The target is a thioesterase from a Planctomycetota bacterium.

Target sequence: MPAQTHRIRVRYAETDQMGVAHHAAFVTWLEEARIAWMRSNGLSYRDIEASGTMMPVVDVHVIYKRPAKFDDVLEFVTTAKASGPSRVVFATTISRGGDQLAVAEVTIAAVDAAGKPIRIPAEILPLFTA

Starting nanobody, numbered sequentially like the target: QVQLQESGGGVVGPGGSLRLACAFSGRIDNIDNVAWFRQTPGEERDFVAAIRLRDGSTSYGDFVEGRFTITRDNAKNTVNLQMNFLKPEDTADYYCAATEEDEDGDFTTYWGQGTQVTVSS

All structures and binding outcomes described here were predicted computationally, not measured.

## Design 1: N33Y

N33Y, in the nanobody's CDR1, decreased predicted affinity. Asn33 had packed against the target's Ala122 and hydrogen-bonded to its backbone. With tyrosine, no reliable binding mode emerged, possibly because the ring was too bulky for such a close approach.

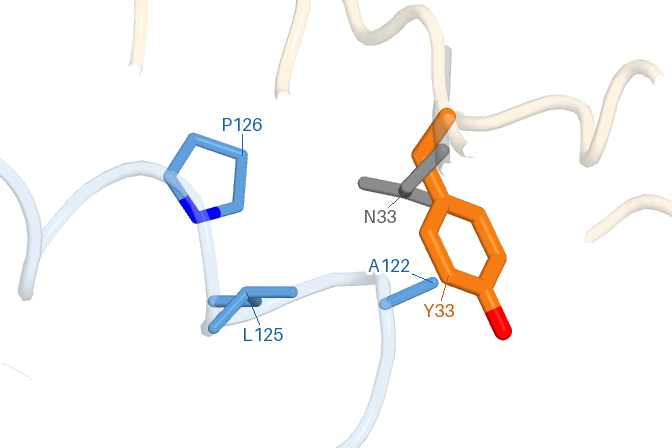
N33Y near Ala122, Leu125 and Pro126, with the old side chain gray, the new one orange and target residues blue. Only one of the repeated predictions is pictured each time, with dashes for its possible hydrogen bonds; the discussion ignores those that don't recur across predictions.

## Design 2: T108I

T108I, in CDR3, left predicted affinity essentially unchanged. Both side chains only grazed the target's Thr129, so the extra hydrophobic surface probably had little to bury against. The nanobody's Arg52 gained packing with target Ala122, but the starting design remained the running best.

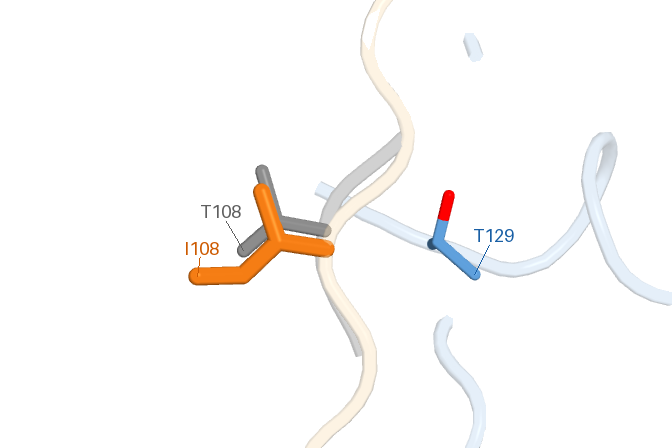
T108I beside the target's Thr129.

## Design 3: A35G

The CDR1 mutation A35G was predicted to destabilize the complex. Ala35 had only brushed the target's Pro126, a contact too slight to explain why the glycine variant could not be placed reliably. Glycine may have loosened the nanobody's own structure.

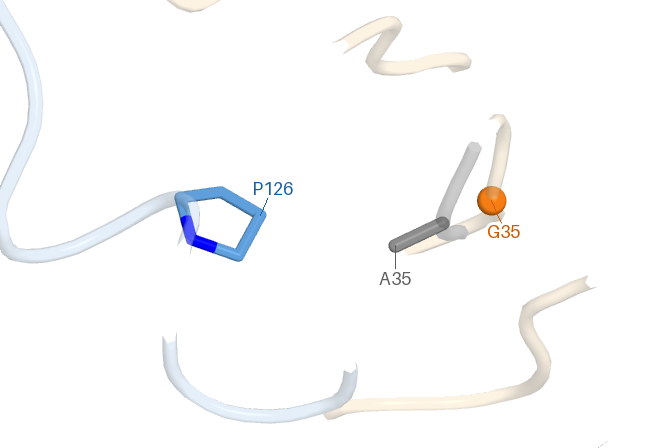
A35G near the target's Pro126.

## Design 4: A50G

Predicted affinity decreased with A50G in CDR2. Ala50 had rested against the target's Ala122, and the variant's pose was uncertain. Removing the methyl group probably left a gap in a close fit.

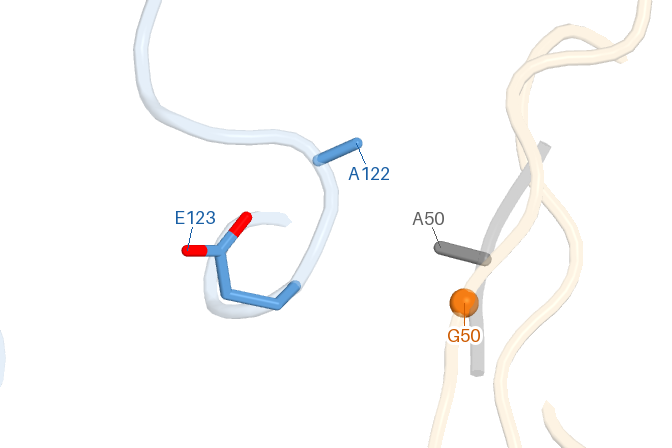
A50G near the target's Ala122 and Glu123.

## Design 5: T99F

T99F, in CDR3, lowered predicted affinity. Thr99 had packed against Leu125 in a target helix, whereas phenylalanine gave no dependable pose. An aromatic ring can suit a leucine neighbor, but this one may have lacked room.

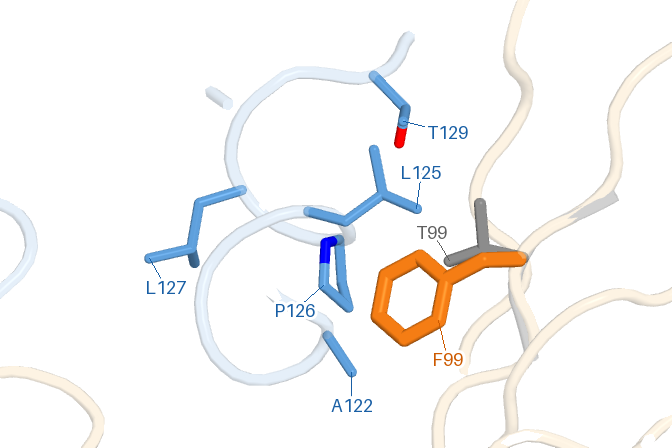
T99F overlaid on the earlier pose, near the target's Ala122, Leu125 and Pro126.

## Design 6: T99G

T99G was also predicted to destabilize the complex. Glycine removed the side chain that had met the target's Leu125, and the binding mode became uncertain. Too little bulk appeared to be no better than too much.

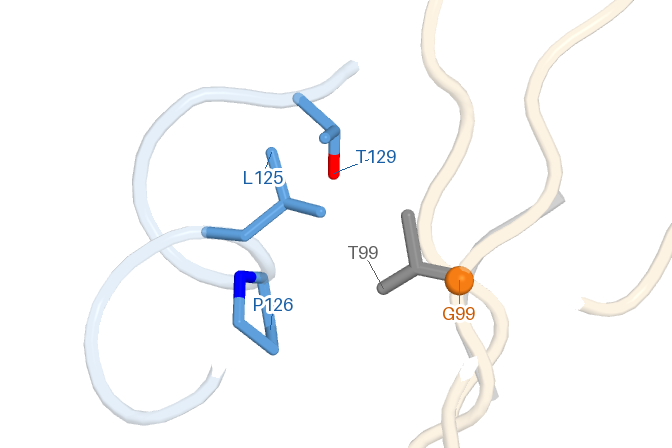
T99G overlaid on the earlier pose, near the target's Leu125, Pro126 and Thr129.

## Design 7: S59N

With S59N in CDR2, predicted affinity fell. Ser59 had hydrogen-bonded to the target's Glu123, while the asparagine variant could not be positioned with confidence. Asparagine can also donate hydrogen bonds, but its longer reach may not have suited the spacing.

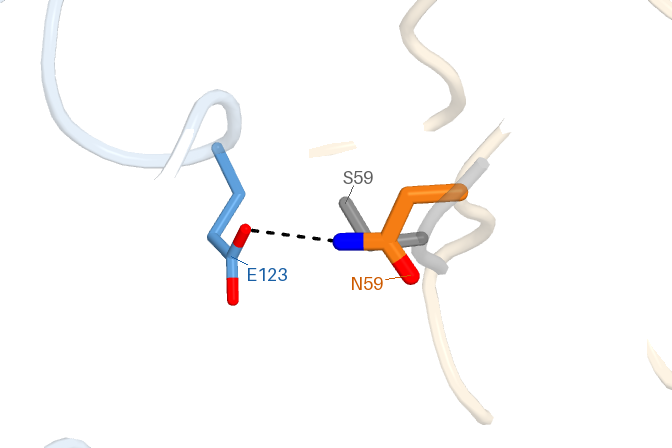
S59N beside the target's Glu123.

## Design 8: T108N

T108N decreased predicted affinity. Thr108's marginal contact with the target's Thr129 did not explain why asparagine left the pose unresolved. Threonine and the tolerated isoleucine both branch at the beta carbon, which may have helped hold CDR3 in shape.

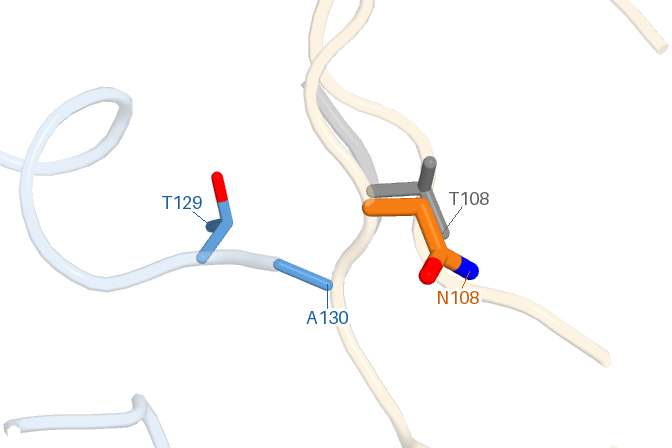
T108N near the target's Thr129 and Ala130.

## Design 9: T99S

The conservative mutation T99S was predicted to destabilize the complex. Serine kept the hydroxyl and dropped only a methyl group, yet gave no reliable pose. Taken with the phenylalanine and glycine results, this suggested that threonine's size and shape closely matched the space beside the target's Leu125.

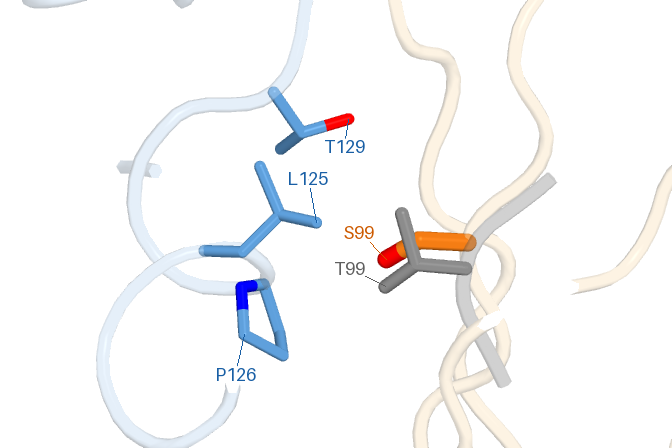
T99S near the target's Leu125, Pro126 and Thr129.

## Design 10: E101K

Predicted affinity dropped with E101K in CDR3. Glu101 had formed a salt bridge with the target's Arg119, and the lysine variant had no well-defined binding mode. Reversing the charge probably turned attraction into repulsion, in a region where the nanobody already presented Arg52 and Arg54.

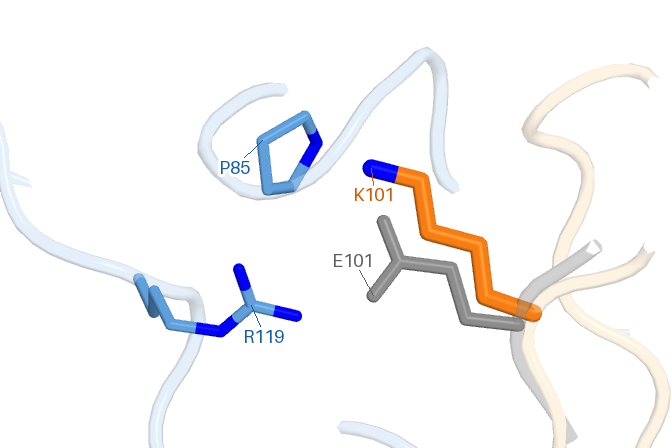
E101K overlaid on the earlier pose, near the target's Pro85 and Arg119.

## Design 11: A50M

A50M reduced predicted affinity. Methionine put a long side chain where Ala50 had met the target's Ala122, and its pose could not be established. Since glycine had also fared worse, the space seemed to fit about a methyl group in this design.

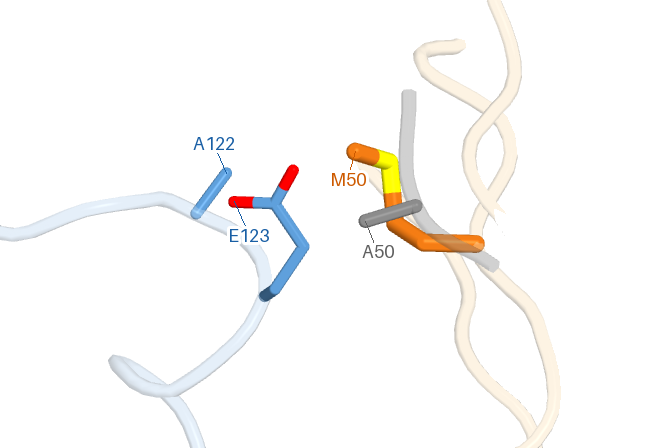
A50M near the target's Ala122 and Glu123.

## Design 12: T109N

T109N, in CDR3, was predicted to destabilize the complex. Thr109 had packed against the target's Pro126 and hydrogen-bonded to Thr129 through both backbone and side chain. Asparagine yielded no trustworthy pose, suggesting that polarity alone could not replace threonine's geometry.

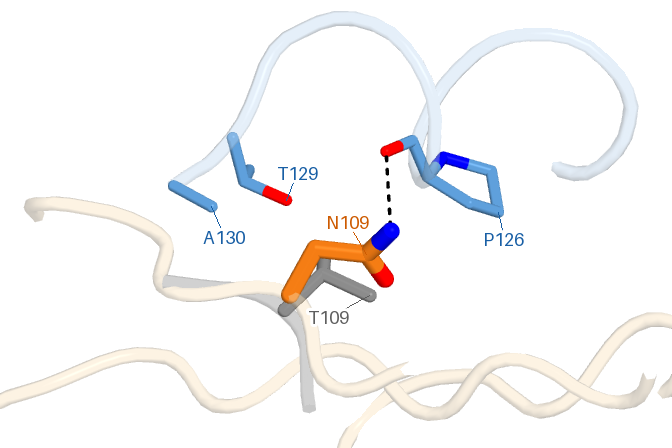
T109N near the target's Pro126, Thr129 and Ala130.

## Design 13: R54D

R54D, in CDR2, increased predicted affinity and became the running best. Arg54 had placed a positive charge near the target's Arg119, whereas Asp54 formed a salt bridge with it. Replacing repulsion with attraction was the likely benefit.

Other contacts shifted too. The nanobody's Glu101 lost its bridge to Arg119, Arg52 gained packing against Arg119 and Ala122, and Asp106 paired with the target's Lys81.

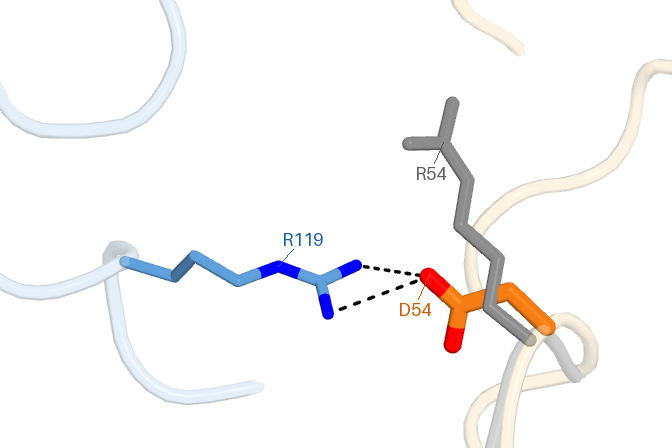
R54D beside the target's Arg119.

## Design 14: T109I

Adding T109I to the R54D design sharply decreased predicted affinity. In the running best, Thr109 packed against the target's Pro126 and Thr129 and hydrogen-bonded to both. Isoleucine, which gave no reliable pose, retained the branching but was larger and lacked a hydroxyl.

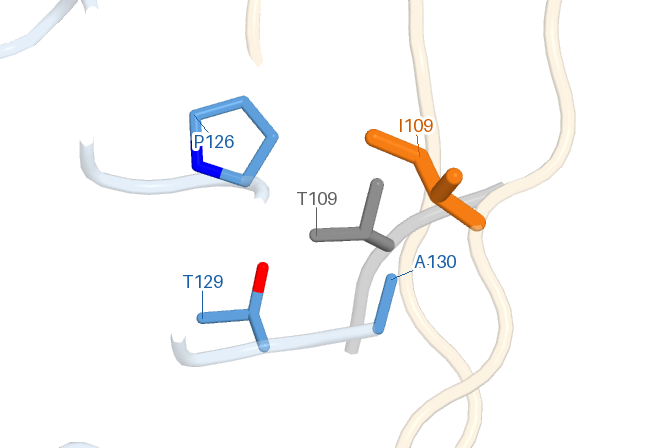
T109I near the target's Pro126, Thr129 and Ala130.

## Design 15: T109V

T109V, also on the R54D background, was predicted to destabilize the complex greatly. Valine nearly matches threonine in shape, yet its binding mode was unresolved, pointing to the hydroxyl's hydrogen bonding as important. Given the asparagine result, the site probably needed both a compact shape and a well-placed polar group.

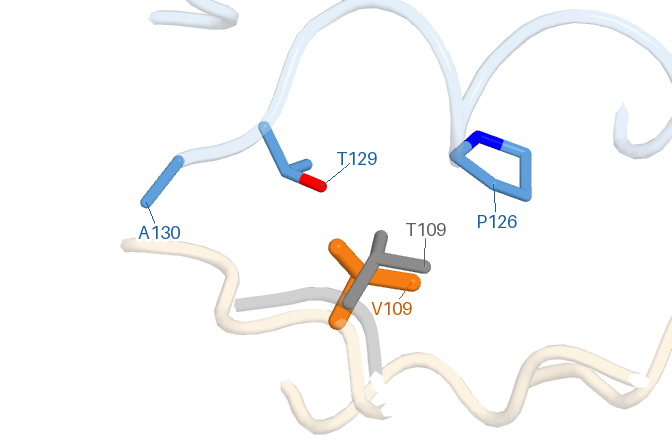
T109V near the target's Pro126, Thr129 and Ala130.

## Design 16: D32Y

Predicted affinity rose with D32Y in CDR1, which joined R54D in the running best. Asp32 had formed a salt bridge with the target's Arg119, while Tyr32 packed against Leu125. The bridge between nanobody Asp106 and target Lys81 also disappeared. Covering hydrophobic surface apparently outweighed these losses, perhaps because Asp54 already supplied a countercharge for Arg119.

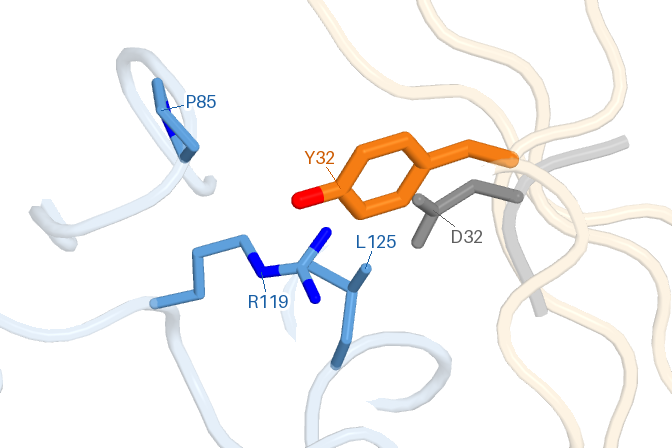
D32Y among the target's Pro85, Arg119 and Leu125.

## Design 17: T109V

Introduced into the design carrying D32Y and R54D, T109V caused a large decrease in predicted affinity. Thr109 had still packed against the target's Pro126 and hydrogen-bonded to Thr129, and valine again left the pose uncertain. The new packing at Tyr32 apparently could not compensate for the missing hydroxyl.

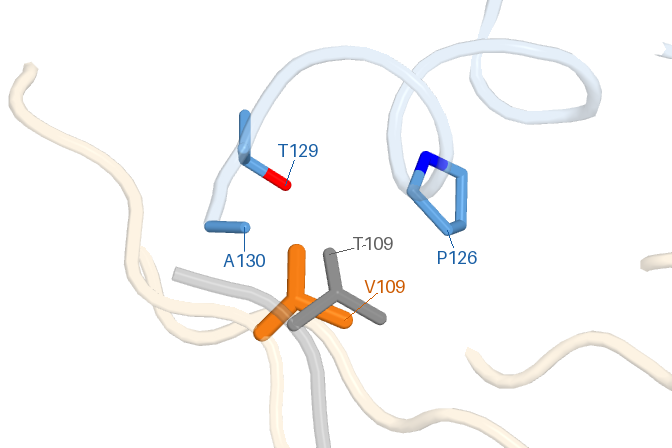
T109V on the D32Y and R54D background, near the target's Pro126, Thr129 and Ala130.

## Design 18: R52Y

R52Y, in CDR2, was predicted to stabilize the complex greatly and became the running best. Arg52 had packed against the target's Arg119 and Ala122 and hydrogen-bonded to the Ile120 backbone, but had also held a like charge near Arg119. Tyr52 kept only the Arg119 packing. The gain probably came from relieving repulsion while offering an aromatic face, a good partner for arginine.

The surrounding contacts rearranged. On the nanobody, Asn33 and Ala50 lost contact with target Ala122, which now met Phe47. Tyr32 gained packing with target Pro85, and Phe37 with Glu123.

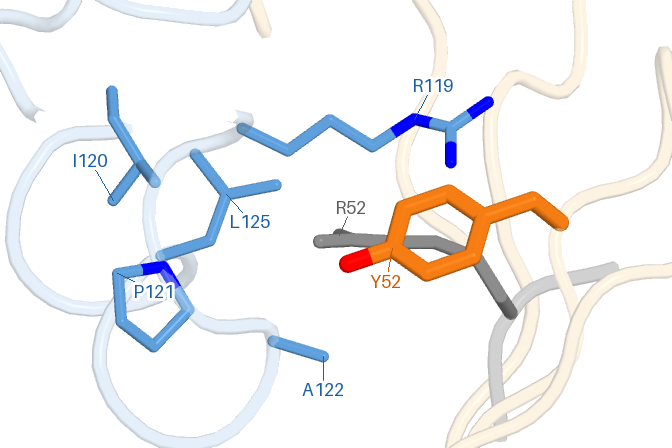
R52Y near the target's Arg119, Ile120, Ala122 and Leu125.

## What the predictions favored

The best design overall combined D32Y, R52Y and R54D. Its predicted affinity was far higher than the starting nanobody's, and its interface was modelled with confidence.

Final sequence: QVQLQESGGGVVGPGGSLRLACAFSGRIDNIYNVAWFRQTPGEERDFVAAIYLDDGSTSYGDFVEGRFTITRDNAKNTVNLQMNFLKPEDTADYYCAATEEDEDGDFTTYWGQGTQVTVSS

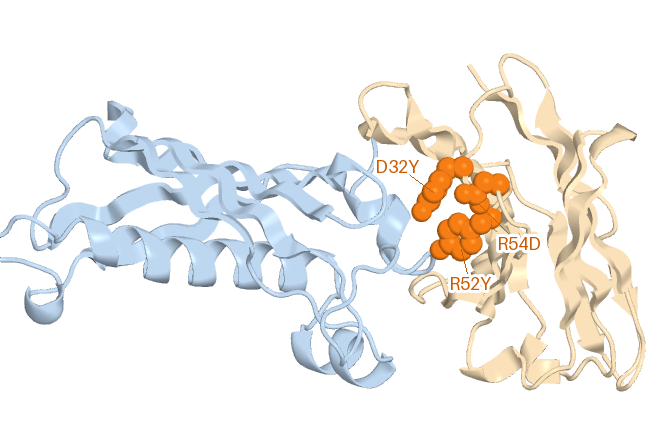
The final complex, with the target pale blue, the nanobody pale orange and the side chains changed from the start as orange spheres.

Around the target's Arg119, the predictions favored acidic and aromatic partners. In the final model, the nanobody's Asp54 and Asp55 formed salt bridges with it, Tyr52 packed against it, and Tyr32 and Ser57 hydrogen-bonded to it.

The neighboring surface suited nonpolar packing. Tyr32 covered target Pro85 and Leu125, Thr99 met Leu125, and Phe107 lay against Ala82, Gly84, Pro85 and Thr129. Framework residues Phe37, Phe47 and Trp111 together covered target Ala122, Glu123 and Pro126, although neither they nor Phe107 were varied.

At the target's C-terminus, the predictions favored Thr109, which hydrogen-bonded to Thr129 and paired backbone to backbone with Ala130. CDR3 also made backbone hydrogen bonds through Gly105 and Phe107, while Asp106 again bridged to target Lys81.

The predictions argued against positive charge at nanobody positions 52, 54 and 101, and against replacing Thr99 or Thr109, even conservatively. In the starting design they also preferred Asn33, Ala35, Ala50 and Ser59 to the substitutions tried, and a beta-branched residue at 108. Overall, they favored a binder that surrounded Arg119 with acidic and aromatic side chains, covered the nearby hydrophobic patch and kept closely fitting threonines against Leu125 and Thr129.